Design review of a nanobody against a bacterial cupin domain-containing protein

The target is a cupin domain-containing protein from bacteria: MDHKNIFANIPKQISSEVLEDLIKTEHFRVERIVSHGHSSAQDYWYDQEQDEWVIILKGSAGLLFEGNDTAVIMNPGDYVNIPAHQKHRVEWTAPHAETVWLAIHY

The starting nanobody, numbered sequentially along its chain, is: ELQLVESGGGLVQAGGSLTVSCAASGFTLSKYIMHWSRQAPGKERELVATIVTVGVTFYADTVKGRFTISRDNAKNTLYLQMNSLKPEDTAMYYCARKEGYDPDSFYWGQGTQVTVSG

Backbone model:
């Protein structure tokens, strides 16, 4: 059984966020997300059917939840559990470096 | 009407300091991710400093420790304080508002020229 590294195989330049399912079962999905200055389109809000647990492993991001005036600053090691249908958006991601997220949808 | 107007550029001696500013109109500056970029002759534009909506700042390695981005929300104005200037900092400096999802999509000002001699 070979091990893998979540920081491997990240392109040096990306136009869109890189999304990769690391594990996908009928019960949950584990996803790696790589951002480089990407943020949610103006007035766009995520509204998802599943709960999402997400952690920042590298970089930095701001997550804004509906009902809050200020984005939560997320640094490496910071995580949040986003309940299904909790509207949220990515206000910003670090523009000069990659941001690596690990998300679990359940 | 949306506008970004840069000012404060000029000629400065190496080792000197200069502040450039960007007056924004038609939108609230603090609700957007704002950047300073620069373009030297024959070079691509380089993103040098960023301030995000919550006020966290980011810098390119080439300017870190020398440049400071800031904003004055009452004046709706973005600033770049440039210290310890070098001849390689010579460029047209642009204020930019990030547009939407794509990290390379910006609304640009017309720019202000900074020339570092010596």

All structures and binding effects described here are computed predictions, not measurements.

The first trial makes the replacement Y59F in the binder's CDR2, where the tyrosine only grazes target H96. The resulting nanobody is predicted to be about as tight a binder as the starting design, which remains the running best. F59 grazes H96 in the same way, suggesting that the hydroxyl contributes little.

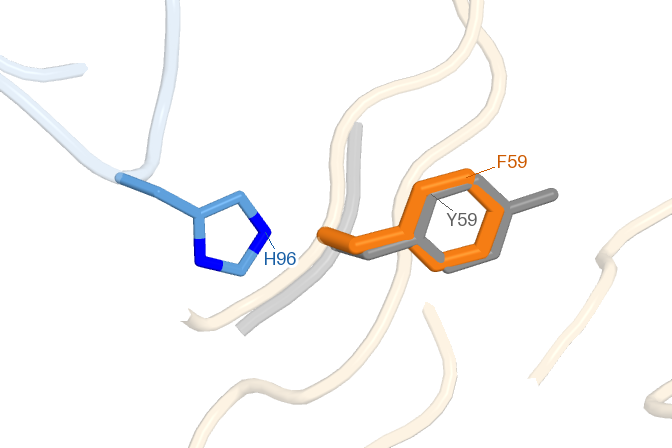
Y59F is shown beside target H96, with the old side chain in gray, the new one in orange and the target in blue. Throughout, dashed lines are the polar contacts of just the one model drawn; the text goes by what most predictions agree on, which may be fewer bonds.

Trial 2 tries Y59S at the same position on the fringe of target H96. In the model, this leaves the binder about as sticky toward the target as before, and it is not kept. S59 still brushes H96, binder F58 gains contact with that histidine, and binder Y101 loses its backbone-to-backbone hydrogen bond with target S39. The aromatic ring at 59 appears dispensable.

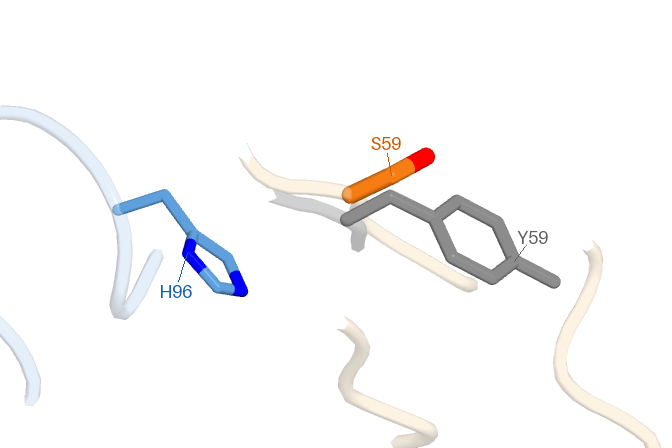
Y59S is shown beside target H96.

Trial 3 makes P103V in CDR3, where the proline rests against target G37 and H38. The variant's predicted affinity comes out behind the running best, so proline stays. Valine reaches the same residues, but binder K98, G100 and Y101 all lose their hydrogen bonds to target S39. Proline restricts the backbone, and it may hold CDR3 in a shape that fits this target loop.

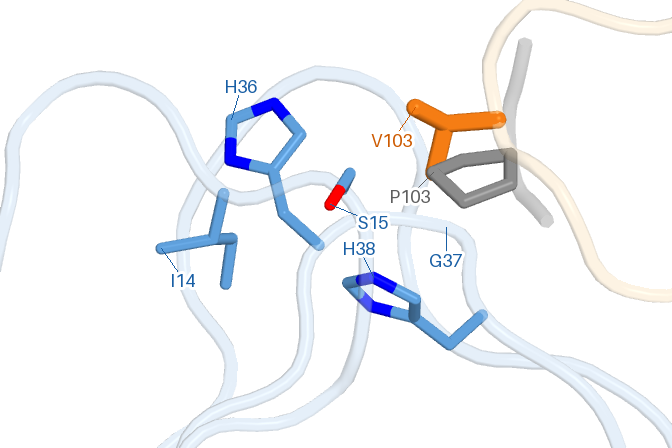
P103V is shown with target I14, S15, H36, G37 and H38.

Trial 4, Y59M, puts a flexible side chain in place of the tyrosine that skims target H96. With it, the binder is expected to bind about as tightly, and the running best stands. Methionine makes the same marginal contact, and binder Y101 gains a hydrogen bond to target E17 without evident benefit.

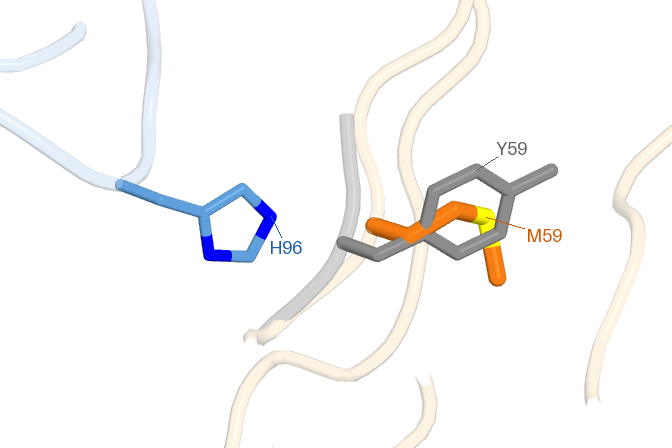
Y59M is shown beside target H96.

Trial 5 makes D104N at a CDR3 position with no lasting contact with the target. In the modelled complex this is an affinity-enhancing change, and it becomes the running best. N104 makes no steady contact either, though binder Y101 gains a hydrogen bond to target E17. That bond also appears with the neutral Y59M, so it is an incomplete explanation. Removing a negative charge may ease the loop's approach to the acidic E17.

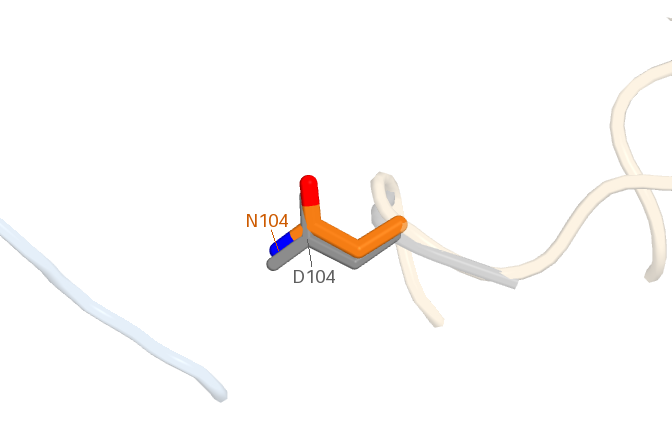
D104N is shown with no target residue close enough to be drawn.

Trial 6 combines Y59F+F106L. Binder Y59 grazes target H96, while F106 in CDR3 has no stable partner on the target. The pair is expected to strengthen the complex, and both replacements are carried forward. The contacts are unchanged and do not explain the gain, and this trial alone cannot divide the credit.

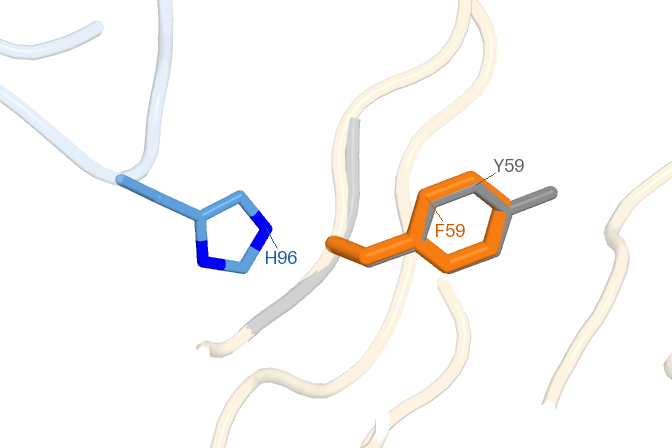
Y59F is shown beside target H96.

Trial 7 makes I33L+V52W, altering a CDR1 residue and a CDR2 residue that both lie against target W92. The result is predicted to be a far looser binder than the running best and is dropped. The model finds no reliable placement for it, so there are no new contacts to read. Tryptophan may be too large for the space beside W92, but the altered branching at 33 could also be responsible.

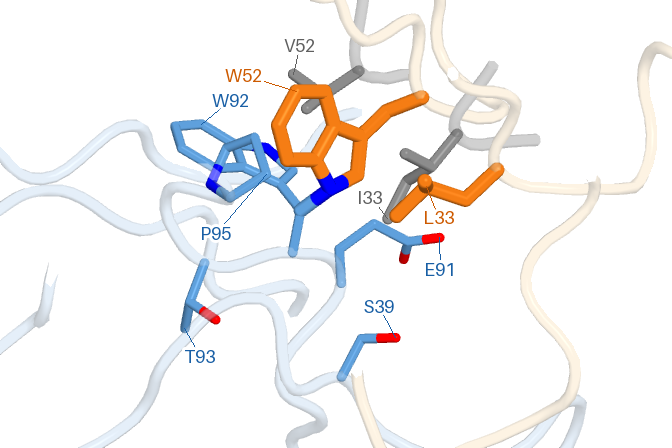
I33L+V52W is shown with target S39, E91, W92, T93 and P95.

Trial 8 makes F58L in CDR2, where the ring lies across target S60, W92, A94 and P95. The replacement renders the modelled binder less sticky toward the target and is not kept. Leucine retains W92 and A94 but loses S60 and P95. Binder H35 now meets target P95, and binder L47 and T50 form hydrogen bonds to target H96, while binder T53 loses its bond to target E91 and binder V54 leaves W92. The smaller side chain seems to let the binder settle into a less favorable position.

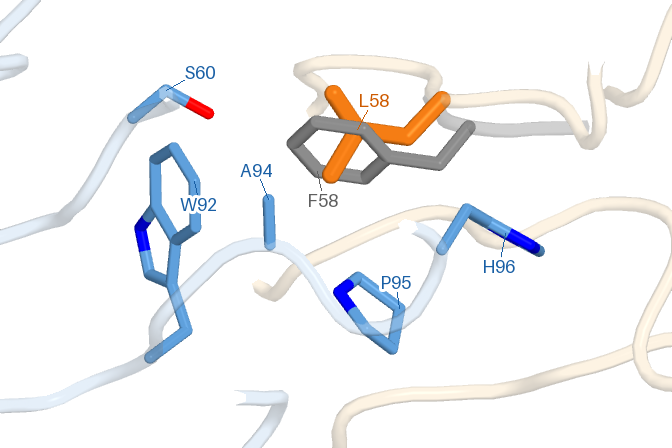
F58L is shown with target S60, W92, A94, P95 and H96.

Trial 9, F59Y, restores tyrosine where phenylalanine lightly touches target H96. Set against the running best, the computed affinity comes out about even, so F59 stays. Tyrosine makes the same faint contact. Since this variant retains L106, the gain in trial 6 probably belongs to F106L, perhaps through an effect on the shape of CDR3.

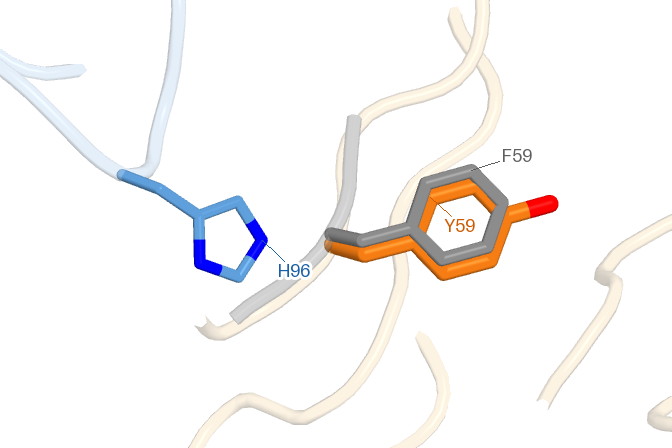
F59Y is shown beside target H96.

Trial 10 repeats P103V, now in a CDR3 carrying N104 and L106, with the proline still seated on target G37 and H38. The binder is expected to bind far less tightly, and the replacement is discarded. This time valine only skims target H36 and G37. The contacts lost differ from those in trial 3, but both results fit a need for proline's compact, rigid ring.

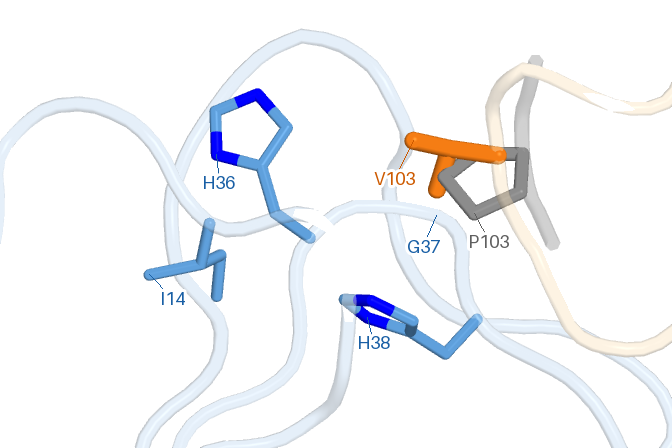
P103V is shown with target I14, H36, G37 and H38.

Trial 11 makes T53Q in CDR2, where the threonine forms a hydrogen bond to target E91. The change is predicted to enhance affinity and joins the running best. Glutamine lies against E91 and forms a hydrogen bond to its backbone. The longer side chain probably helps by covering more of this target strand while bringing an amide within reach of the main chain.

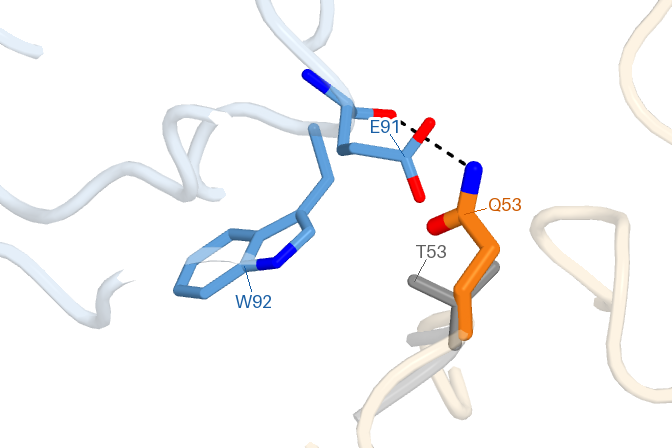
T53Q is shown with target E91 and W92.

Trial 12 makes Y32L in CDR1, where the tyrosine leans on target Q42. The replacement is expected to leave the strength of the complex about unchanged, and it is not adopted. Leucine has no persistent target contact, which suggests that the contact with Q42 is worth little.

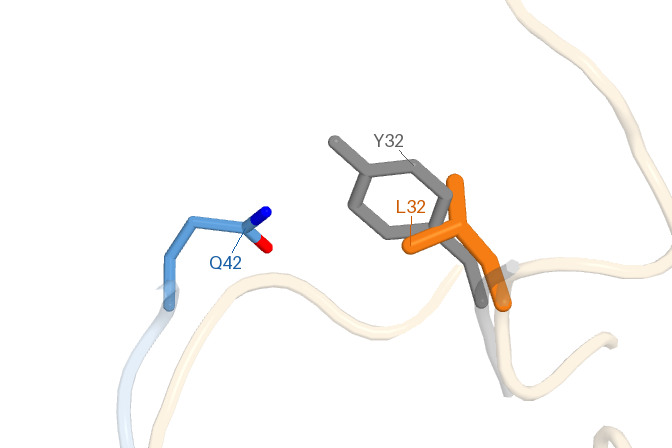
Y32L is shown beside target Q42.

Trial 13 combines V52M+G100Q. Binder V52 sits against target W92, and G100 in CDR3 just brushes target S39 and A41. The resulting design is predicted to be a much looser binder than the running best and is set aside. No dependable bound arrangement emerges. Methionine may crowd W92, or CDR3 may need glycine's small size and backbone freedom, and the trial cannot separate these possibilities.

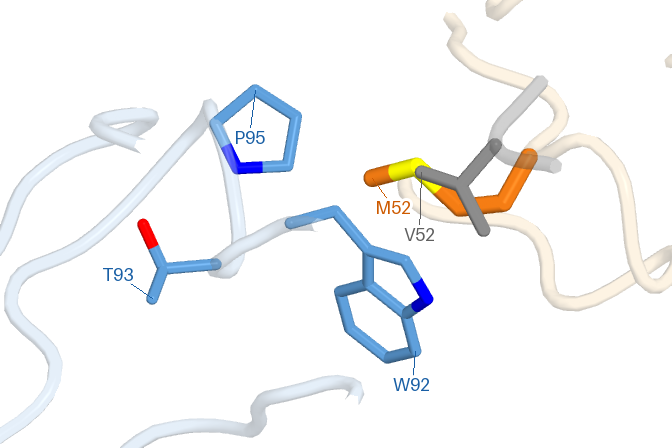
V52M is shown with target W92, T93 and P95.

Trial 14 makes T50Q in CDR2, where the threonine contacts target P95. In the prediction, this makes the binder far less sticky toward the target, so threonine stays. Glutamine still meets P95, and the backbone of binder F59 gains a hydrogen bond to target H96, but binder Q53 loses its bond to the backbone of target E91. A longer side chain here probably pushes CDR2 out of position.

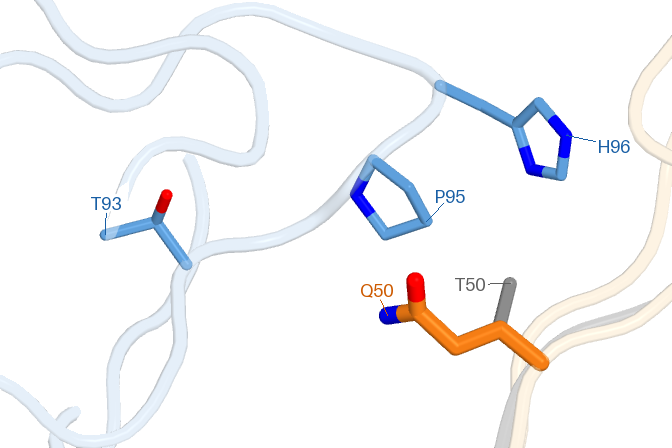
T50Q is shown with target T93, P95 and H96.

Trial 15 makes Y32F+T50A, at binder residues that touch target Q42 and P95, respectively. The predicted affinity comes out roughly level with the running best, and neither replacement is kept. F32 only grazes Q42, while A50 retains P95. Binder P103 adds contact with target H36, and binder V54 loses target T70. Read alongside trial 14, this suggests that small size matters more at 50 than a hydroxyl does.

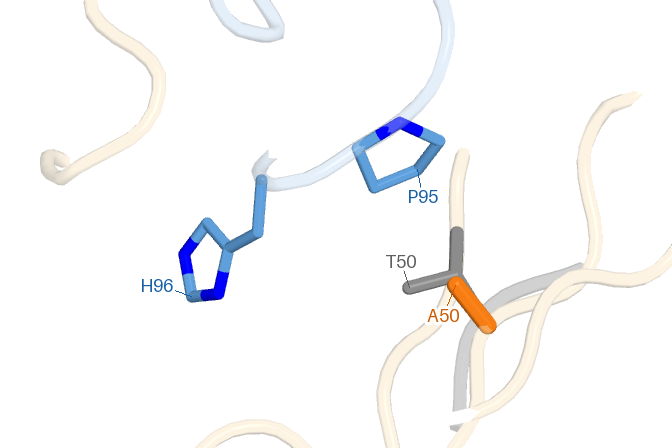
T50A is shown with target P95 and H96.

Trial 16, P103G, removes the ring that rests on target G37 and H38. With glycine, the binder is expected to bind much less tightly, and the running best is unchanged. G103 makes only glancing contact with target H36, G37 and H38. It likely gives up both the contact surface and the backbone restraint that proline supplies.

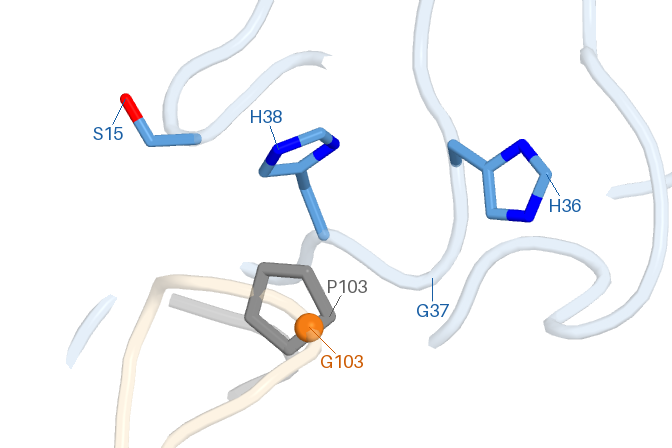
P103G is shown with target S15, H36, G37 and H38.

Trial 17 makes V56F in CDR2, where the valine sits against target I73. For the modelled complex this is an affinity-reducing change, and it is not carried forward. Phenylalanine contacts target W92 instead of I73, and binder V54 loses target T70. The ring seems too large to reproduce the close aliphatic fit of valine against isoleucine.

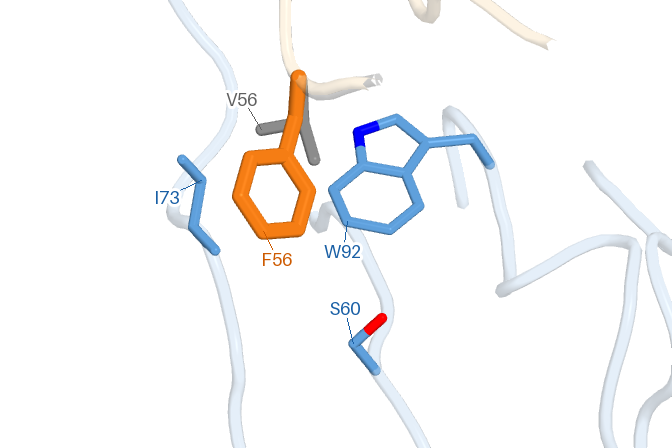
V56F is shown with target S60, I73 and W92.

Trial 18 combines F58Y+P103H. Binder F58 covers target W92, A94 and P95, and binder P103 covers target G37 and H38. The pair is expected to weaken the complex and is not kept. Y58 retains the ring's contacts and adds hydrogen bonds to target S60 and W92. H103 bonds to the backbone of target H36 and keeps G37, but loses H38. The other replacements at 103 make the loss of proline a plausible cause, although the effect of F58Y alone is unknown.

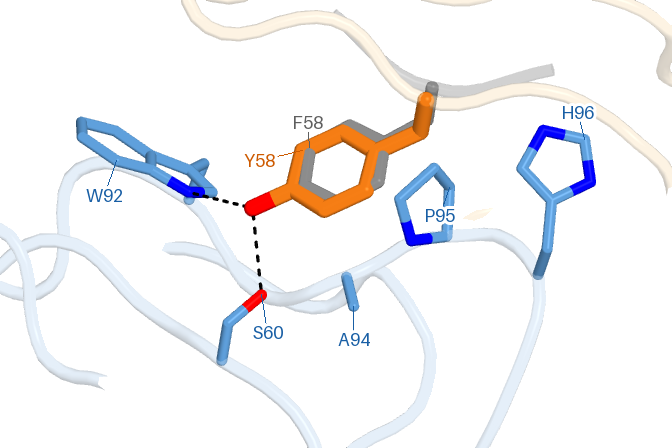
F58Y is shown with target S60, W92, A94, P95 and H96.

The best design overall carries T53Q+Y59F+D104N+F106L. It is predicted to bind far better than the starting nanobody, and its interface is modelled with confidence. Its sequence is: ELQLVESGGGLVQAGGSLTVSCAASGFTLSKYIMHWSRQAPGKERELVATIVQVGVTFFADTVKGRFTISRDNAKNTLYLQMNSLKPEDTAMYYCARKEGYDPNSLYWGQGTQVTVSG

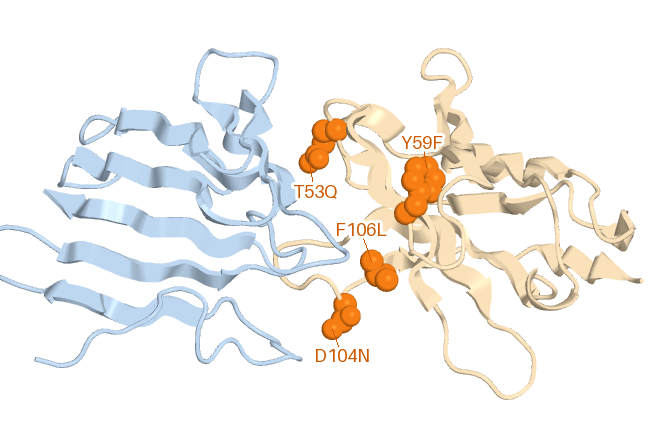
The whole final complex is shown with the target in pale blue, the binder in pale orange and the side chains of T53Q+Y59F+D104N+F106L as orange spheres.

The predictions favor a binder that fits closely against the hydrophobic surface formed by target I73, W92, A94 and P95. Binder I33, V52, V54 and F58 surround W92, V54 and V56 meet I73, and L47 and T50 meet P95. The preferred side chains are an aromatic ring at 58, a compact aliphatic at 56 and a small residue at 50. Beside this patch, glutamine at 53 is favored over threonine and reaches the backbone of target E91.

The target's loops are held by CDR3. Binder K98 bonds to target S39, and binder Y101 lies against target S16, E17 and H38 while bonding to E17 and S39, though neither position is tested by replacement. The predictions favor proline at 103 against target G37 and H38. They also favor asparagine over aspartate at 104 and probably leucine at 106, even though neither makes steady contact. Binder positions 59 and 32 appear tolerant of change.

The predictions argue against added bulk at binder positions 50 and 56, leucine at 58 and the loss of proline at 103. Larger residues at 52 are also suspect, although they are tried only in pairs. An extra hydrogen bond is not reason enough to keep a replacement, since several variants gain such bonds while losing existing contacts and are predicted to bind less tightly.